The starting design is a 77-residue helical minibinder, modelled against an ADP-ribosyl cyclase/cyclic ADP-ribose hydrolase from a flowering plant (possibly just one domain of it). The structures and binding verdicts here all come from computation, with no experiment behind them.

Target: MASSSSSFPSSSISSTSKWTYDVFLSFSGEDTRNTATDFIYYALVEKGINTFKDDQKLEKGKTIKPELLRAIKESKFAIVILSENYAFSTWCLDELVEIIDCETKKEITVFPIFYNVDPSDVRKQIGTFSLVKHEKHFKEKVETWKAALSHVADLAGYHVKNR

Starting binder: MREEIKRIISENKDNPQKVREELKRKFPDKYDEIVKILLELARENKEYWKYYLSFIVGEAIGDEEALEAYRKYRKKR

In silico complex, binder last:
Amino acid sequence: MASSSSSFPSSSISSTSKWTYDVFLSFSGEDTRNTATDFIYYALVEKGINTFKDDQKLEKGKTIKPELLRAIKESKFAIVILSENYAFSTWCLDELVEIIDCETKKEITVFPIFYNVDPSDVRKQIGTFSLVKHEKHFKEKVETWKAALSHVADLAGYHVKNR
Amino acid sequence: MREEIKRIISENKDNPQKVREELKRKFPDKYDEIVKILLELARENKEYWKYYLSFIVGEAIGDEEALEAYRKYRKKR
């Protein structure tokens, strides 16, 4: 029997396969030096879970490309790895806004991983999740980013702490 | 085993990490069976996906020996 979660159409409405991916993996490019992202990716792939992982992120303040938006909309789940450097990246924050927009429309299910960060810091935008560093150049987006961070911090997820 | 897993989930609703800890305590050394049942539940009802994903993720990064060895390898400069 196939182990892929994307292979059971009885839980989706019957027309065409709506989801190209089982999981969209949202993470900080800075955290590619972090073993957690790689371990999560390989664990999912080992179980046959079709996982989108964008290794070629553009972090230069460009608008999220249509193909990335399509990947989000074509994923059943988004795993959001909220790590120390996540909120430094305006690309990650823009991506989160799109993911949360899809979640509020019930188009995707979001699973946050709080990796060595306190969910309350995410919810309150303090510590490394403070957006003060973006207020000068991105003032018009800060409130939208804050709303997305508060929303994701309230979702059921997984908390990881170093030992 | 399936009904006990559902009971543990219902008793720890919206706490996937605690569900994982309770499943490991109740069913030691039953990783493959737990994963199989969690996936079956998730296929039937999407509300179970967070418990399946939490279990996979927790086992992948909760291997402290492997994670510690990888961190040391990454920092050996």

The binder's fourth helix lies across a largely hydrophobic surface, with Trp49, Leu53, Val57 and Ile61 meeting the target's strand residues Phe77, Phe111 and Ile113 and helical residues Ala36 and Ile40. From the second helix, Gln17 and Arg20 hydrogen-bond to the target's His159 backbone and Tyr158, respectively. Each mutant is built on the incumbent, the best design so far, and judged against it.

Would you expect D14E to help this binder engage the target? No, predicted engagement is about the same. The binder's Asp14, in a loop, only grazes target Ala156, and the longer glutamate finds no lasting partner. A salt bridge appears between binder Asp32 and target Lys47, without evident benefit.

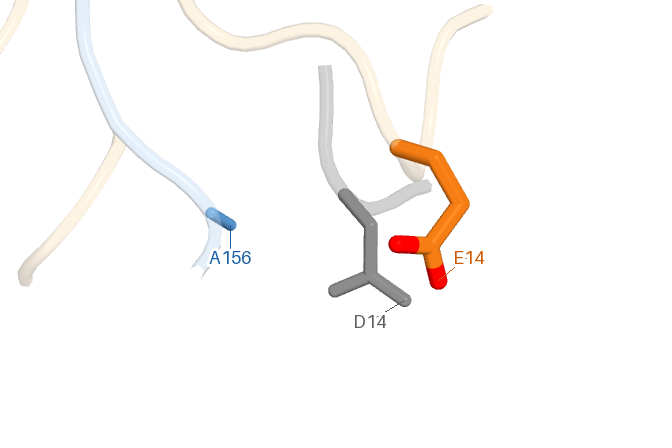
D14E near target Ala156, with the old side chain in gray, the new one in orange and target residues in blue. Each close-up shows one of several predicted models, with close polar atoms joined by dashes; a bond that most other predictions lack is treated as absent in the text.

What does L39T+V57W+G58M do to binding? It is predicted to weaken it greatly, and the complex cannot be modelled reliably. Binder Leu39, in the third helix, has no steady contact, and Gly58 only brushes target Tyr158. Val57, however, nestles among target Ile40, Ile113 and Tyr158, making the bulky tryptophan a natural suspect.

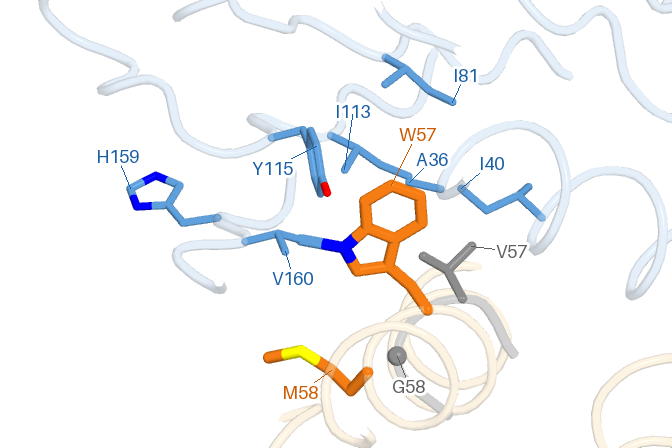
V57W and G58M among target Ala36, Ile40, Ile113, Tyr115 and Val160.

True or false: would L67Q favor binding over the incumbent? False; predicted binding holds steady. Binder Leu67 rests against target Phe39, and glutamine does too, so this contact seems not to require a fully nonpolar side chain.

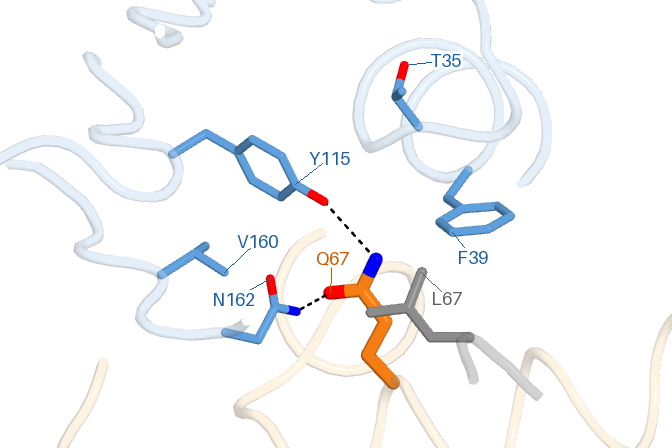
L67Q with target Thr35, Phe39 and Tyr115.

Is V57W alone an improvement? No, it is a large predicted step backward, again with no trustworthy placement of the binder. This replacement is enough to account for the earlier triple mutant. The space between target Ile40, Ile113 and Tyr158 probably cannot hold an indole ring.

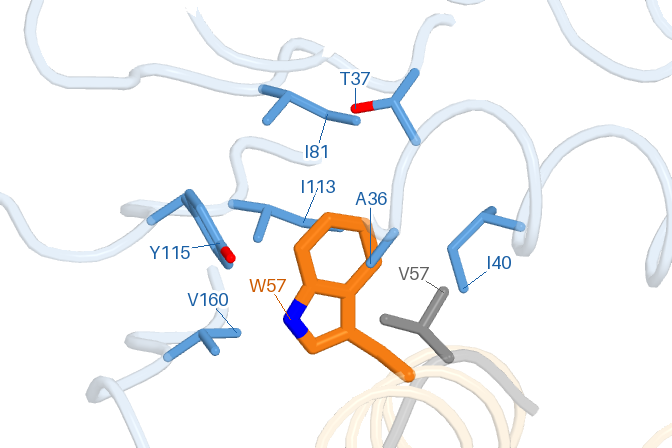
V57W among target Ala36, Ile40, Ile81 and Ile113.

What outcome would you predict for G58I? Complex formation is expected to be essentially unaffected. Isoleucine turns the binder's glancing touch on target Tyr158 into real packing, and the backbone of binder Ile61 gains a hydrogen bond to target Asn162. There appears to be room here, but little reward for filling it.

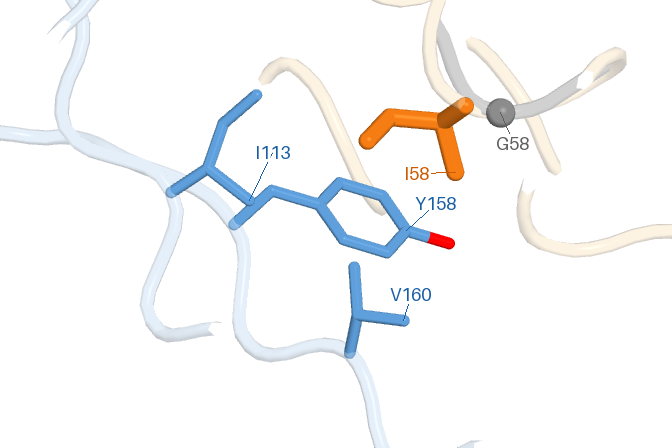
G58I beside target Ile113, Tyr158 and Val160.

Would you expect E64P to help? No, modelled engagement hardly changes. Binder Glu64 leans on target Arg163, whereas proline merely skims target Asn162. Proline usually disturbs a helix, and the contacts do not explain why it is tolerated.

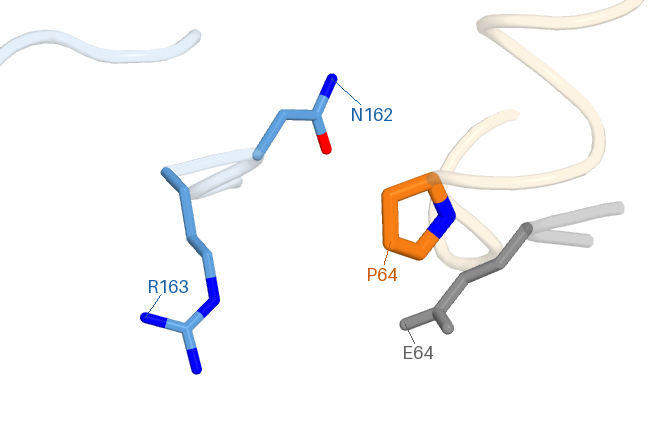
E64P near target Asn162 and Arg163.

What does Q17Y+Y31F+K50V do to binding? It weakens predicted binding and leaves the binder's placement uncertain. In the incumbent, Gln17 lies against target Tyr158 and hydrogen-bonds to the His159 backbone, Tyr31 grazes target Lys47, and Lys50 rests on target Phe111. Losing the glutamine's hydrogen bond could be costly, but no replacement can be singled out.

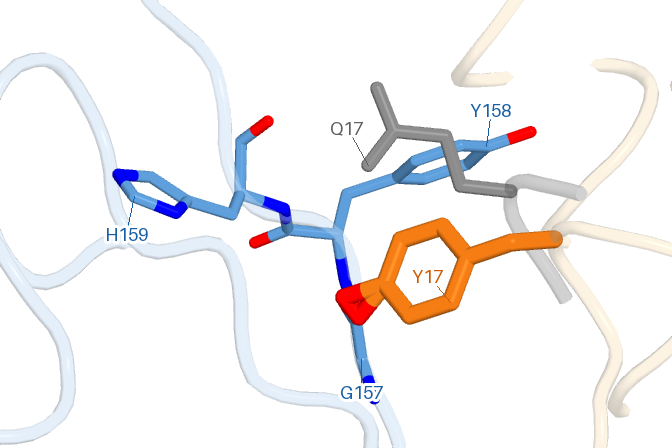
Q17Y beside target Gly157, Tyr158 and His159.

True or false: would E21R+S54A+D63K favor binding? True, by a wide predicted margin, and this mutant becomes the incumbent. Binder Ala54 keeps serine's contact with target Phe111 and adds Tyr158. Lys63 reaches target Phe39, where aspartate had no steady partner, while position 21 stays out of contact. Binder Ala60 and Glu64 also settle against target Ile40 and Phe39, respectively, as Tyr70 lets go of target Thr35 and Phe39.

Alanine favors helices and plausibly suits aromatic neighbors better than a hydroxyl does, and lysine's long carbon chain can lie along a ring. Still, the credit belongs to the three together.

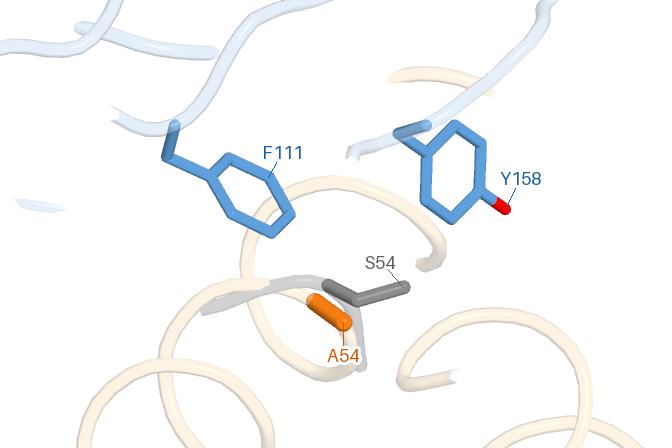
S54A beside target Phe111 and Tyr158.

Is K63F an improvement? No, the prediction is a step backward. Phenylalanine meets target Phe39 just as the binder's lysine does, so the contacts leave the loss unexplained. Pairing two aromatic rings is not automatically a gain.

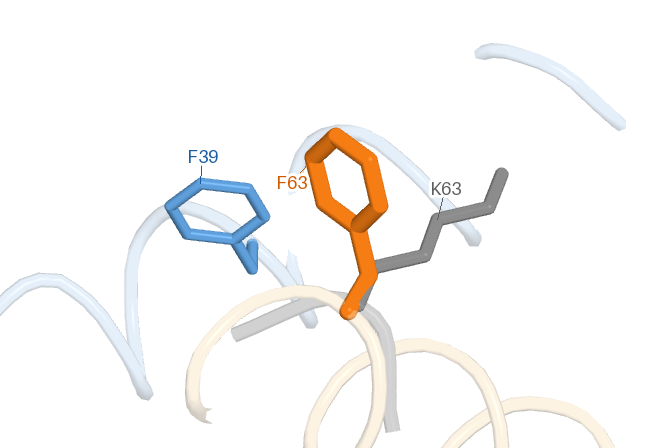
K63F next to target Phe39.

What would you predict for L53A? Complex formation is predicted to be favored, and the replacement is carried forward. Binder Leu53 contacts target Phe77, while alanine contacts Phe111. Binder Trp49 now reaches target Val23, and Glu64 gains hydrogen bonds to target Tyr115 and the Ala36 backbone. Trimming the side chain may let the whole helix seat more snugly.

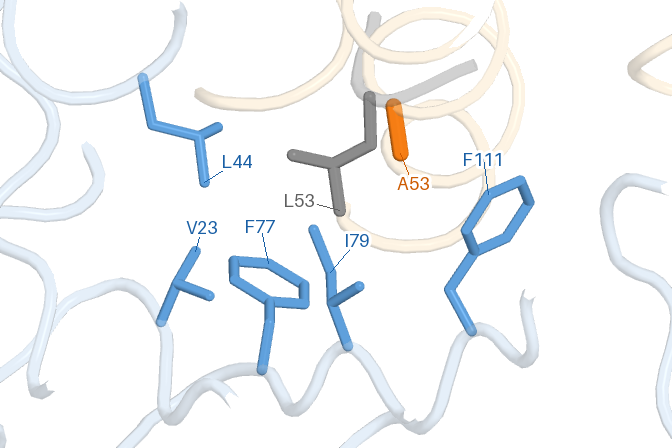
L53A among target Val23, Leu44, Phe77, Ile79 and Phe111.

Would you expect W49A to help? No, it should hinder engagement severely, according to the prediction. Binder Trp49 spans target Val23, Phe77, Ile79 and Phe111, and alanine retains only Phe77. Farther off, binder Pro16 loses target Ala156, and Glu64 loses a hydrogen bond to target Thr35. The broad indole appears to anchor the helix on these strands.

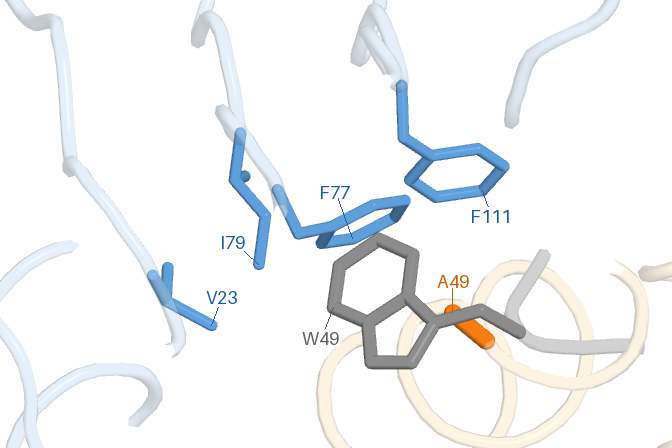
W49A with target Val23, Phe77, Ile79 and Phe111.

What does A42V+W49Y+E65I do to binding? It sharply weakens predicted binding. Binder positions 42 and 65 have no steady contact before or after, while Tyr49 keeps only target Phe77. The binder shifts, separating its Gln17, Tyr52 and Ile56 from target His159, Ile49 and Ala43, respectively. Tyrosine may be too small or polar to stand in for tryptophan, though the other replacements could contribute.

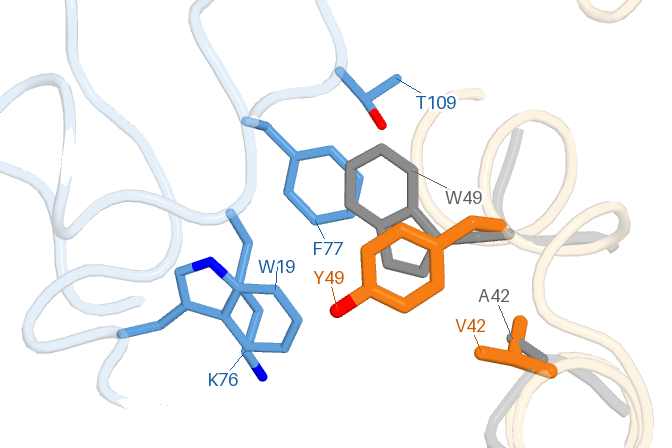
W49Y and A42V with target Trp19, Lys76, Phe77 and Thr109, the old binder laid onto the new pose.

True or false: would A60V favor binding? False; it is predicted to disfavor binding strongly. Valine touches target Phe39 and Ile40 as the binder's alanine does, but binder Ile56 loses target Ala43 and Lys47, and Lys63 loses Phe39. The branched side chain probably wedges the two helices apart.

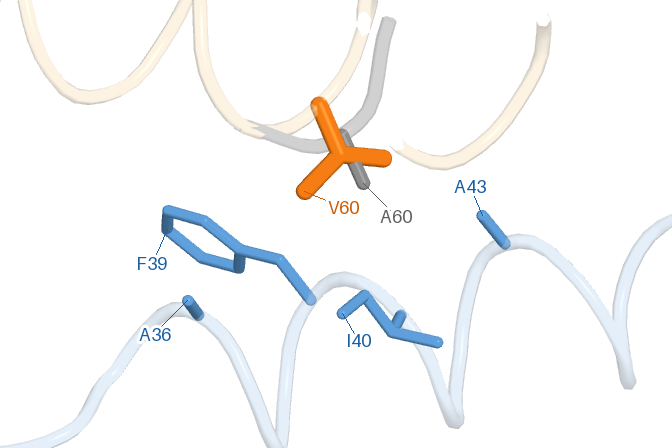
A60V facing target Ala36, Phe39, Ile40 and Ala43.

Is Q17V+I61F+E64S an improvement? No, it is predicted to be far worse, with no dependable model of the complex. All three binder positions are engaged in the incumbent. Gln17 bonds to the target's His159 backbone, Ile61 fits against target Ala36, Tyr115 and Val160, and Glu64 hydrogen-bonds to target Thr35, Tyr115 and the Ala36 backbone. Lost polar contacts or crowding by phenylalanine could each be responsible.

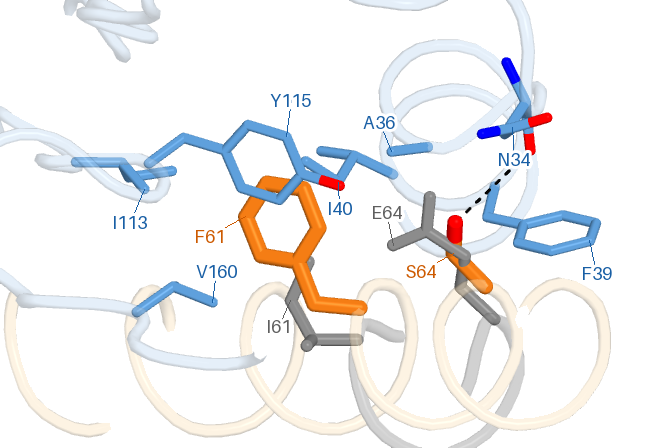
E64S and I61F among target Ala36, Phe39, Ile40, Tyr115 and Val160.

What would you predict for W49I+A54V+E68Y? Complex formation is expected to be heavily disfavored. Binder Ile49 leaves the hydrophobic patch for target Asp22, Val54 trades target Tyr158 for Phe77 and Phe111, and Tyr68 touches target Asn162 in place of glutamate's salt bridge to Arg163. In the shifted pose, binder Lys46 pairs with target Asp22, but Pro16 loses contacts and Gln17 its hydrogen bond. The result fits a need for Trp49 without isolating it.

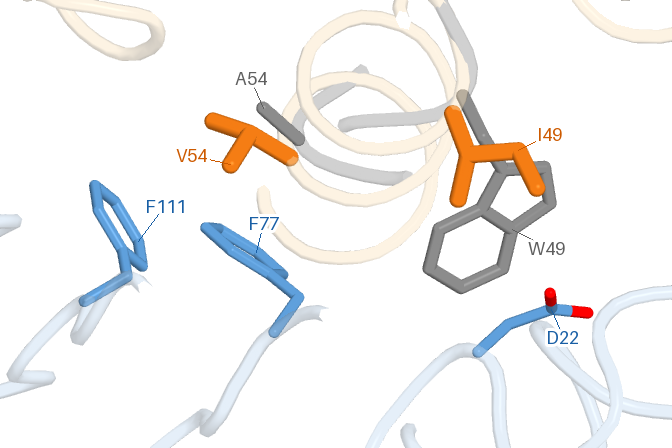
W49I and A54V with target Asp22, Phe77 and Phe111, the old binder laid onto the new pose.

Would you expect V57I+I61L+R71K to help? Yes, predicted engagement improves, and this becomes the incumbent. Binder Ile57 keeps target Ile40 and Ile113 and exchanges Tyr158 for Ile79 and Phe111. Leu61 keeps target Ala36, swaps Tyr115 and Val160 for Ile40 and Tyr158, and hydrogen-bonds through its backbone to Arg163. Position 71 has no steady contact either way.

Binder Glu65 gains a salt bridge to target Arg163, while some contacts of Ile56, Ala60 and Glu64 lapse. Modest aliphatic reshaping plausibly fills space that tryptophan would overfill, though the individual contributions are unknown.

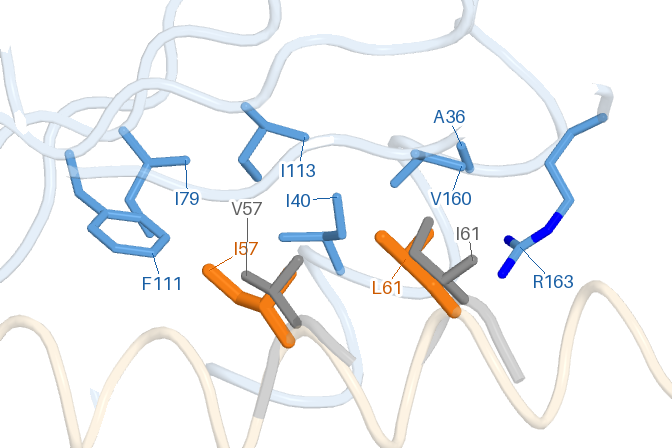
I61L and V57I among target Ala36, Ile40, Ile79, Phe111, Ile113 and Arg163.

What does E65K do to binding? It is predicted to weaken it. The binder's salt bridge to target Arg163 disappears, and lysine only brushes target Asn162. Binder Glu64 regains its bond to target Thr35, but Pro16 loses target Ala156 and Gly157, and Ala54 loses Phe111. Replacing attraction with like charges is the likely cost.

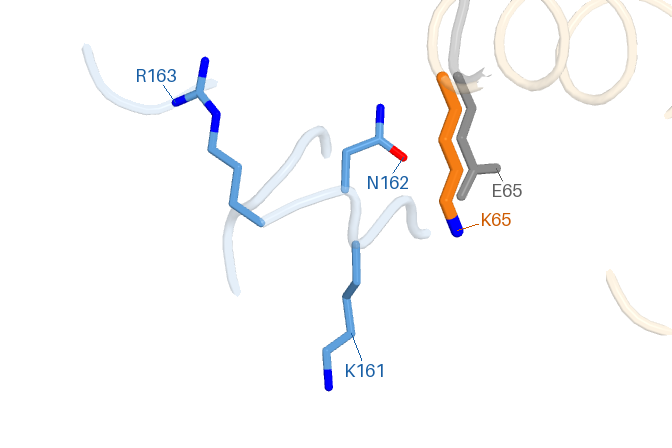
E65K near target Lys161, Asn162 and Arg163.

True or false: would Y31F+I57V+A60L favor binding? False; predicted binding drops steeply, and the binder's position becomes unreliable. In the incumbent, Tyr31 rests on target Lys47, Ile57 fills the central hydrophobic site, and Ala60 faces target Phe39. Since earlier incumbents carry Val57 and even valine is costly at 60, leucine is the leading suspect.

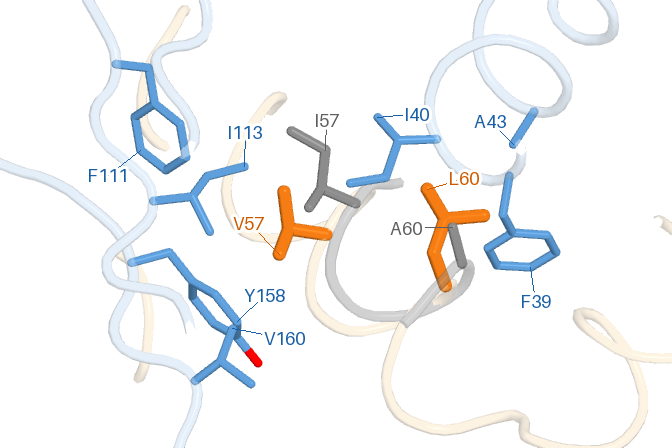
I57V and A60L among target Phe39, Ile40, Ala43, Phe111 and Ile113.

Is Y52M+G58F+K63T an improvement? No, it is a large predicted setback, and no convincing complex emerges. The replacements remove binder Tyr52's ring from target Ile49, add bulk where Gly58 skims target Tyr158, and shorten the side chain at 63 that reaches target Phe39. Isoleucine's earlier tolerance at 58 need not extend to phenylalanine, but the cause is unresolved.

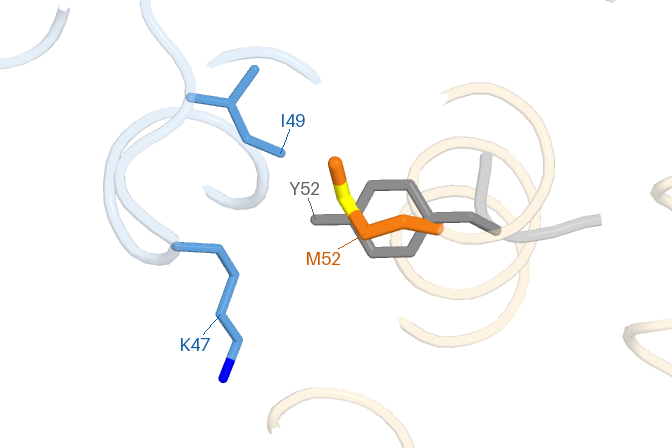
Y52M beside target Lys47 and Ile49.

The best design overall carries E21R+L53A+S54A+V57I+I61L+D63K+R71K. Its predicted binding is far better than the starting design's, and its interface is modelled with confidence.

Final binder: MREEIKRIISENKDNPQKVRRELKRKFPDKYDEIVKILLELARENKEYWKYYAAFIIGEALGKEEALEAYKKYRKKR

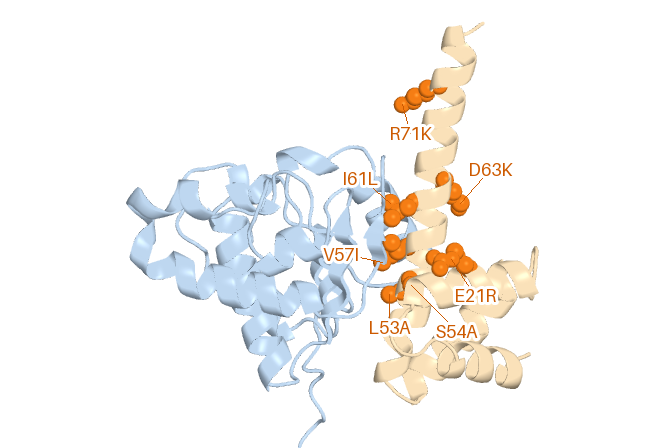
The final complex, with the target in pale blue, the binder in pale orange and the side chains that differ from the start as orange spheres.

For this target, the predictions favor a helix with large and small side chains in particular places. Tryptophan at binder position 49 covers target Val23, Phe77, Ile79 and Phe111. Medium aliphatic residues, Ile57 and Leu61, fill the surface around target Ile40. Alanines at 53, 54 and 60 appear to let the helix lie close to target Phe111 and Phe39.

Around that core, the favored design has lysine at 63 along target Phe39 and glutamates at 64 and 65 paired with target Arg163, with clearer evidence for the charge at 65. It also keeps binder Gln17 and Arg20 bonded to the target's His159 backbone and Tyr158, although neither is tested alone. The predictions argue against shrinking Trp49, placing tryptophan at 57, enlarging Ala60, or putting phenylalanine at 63 or lysine at 65.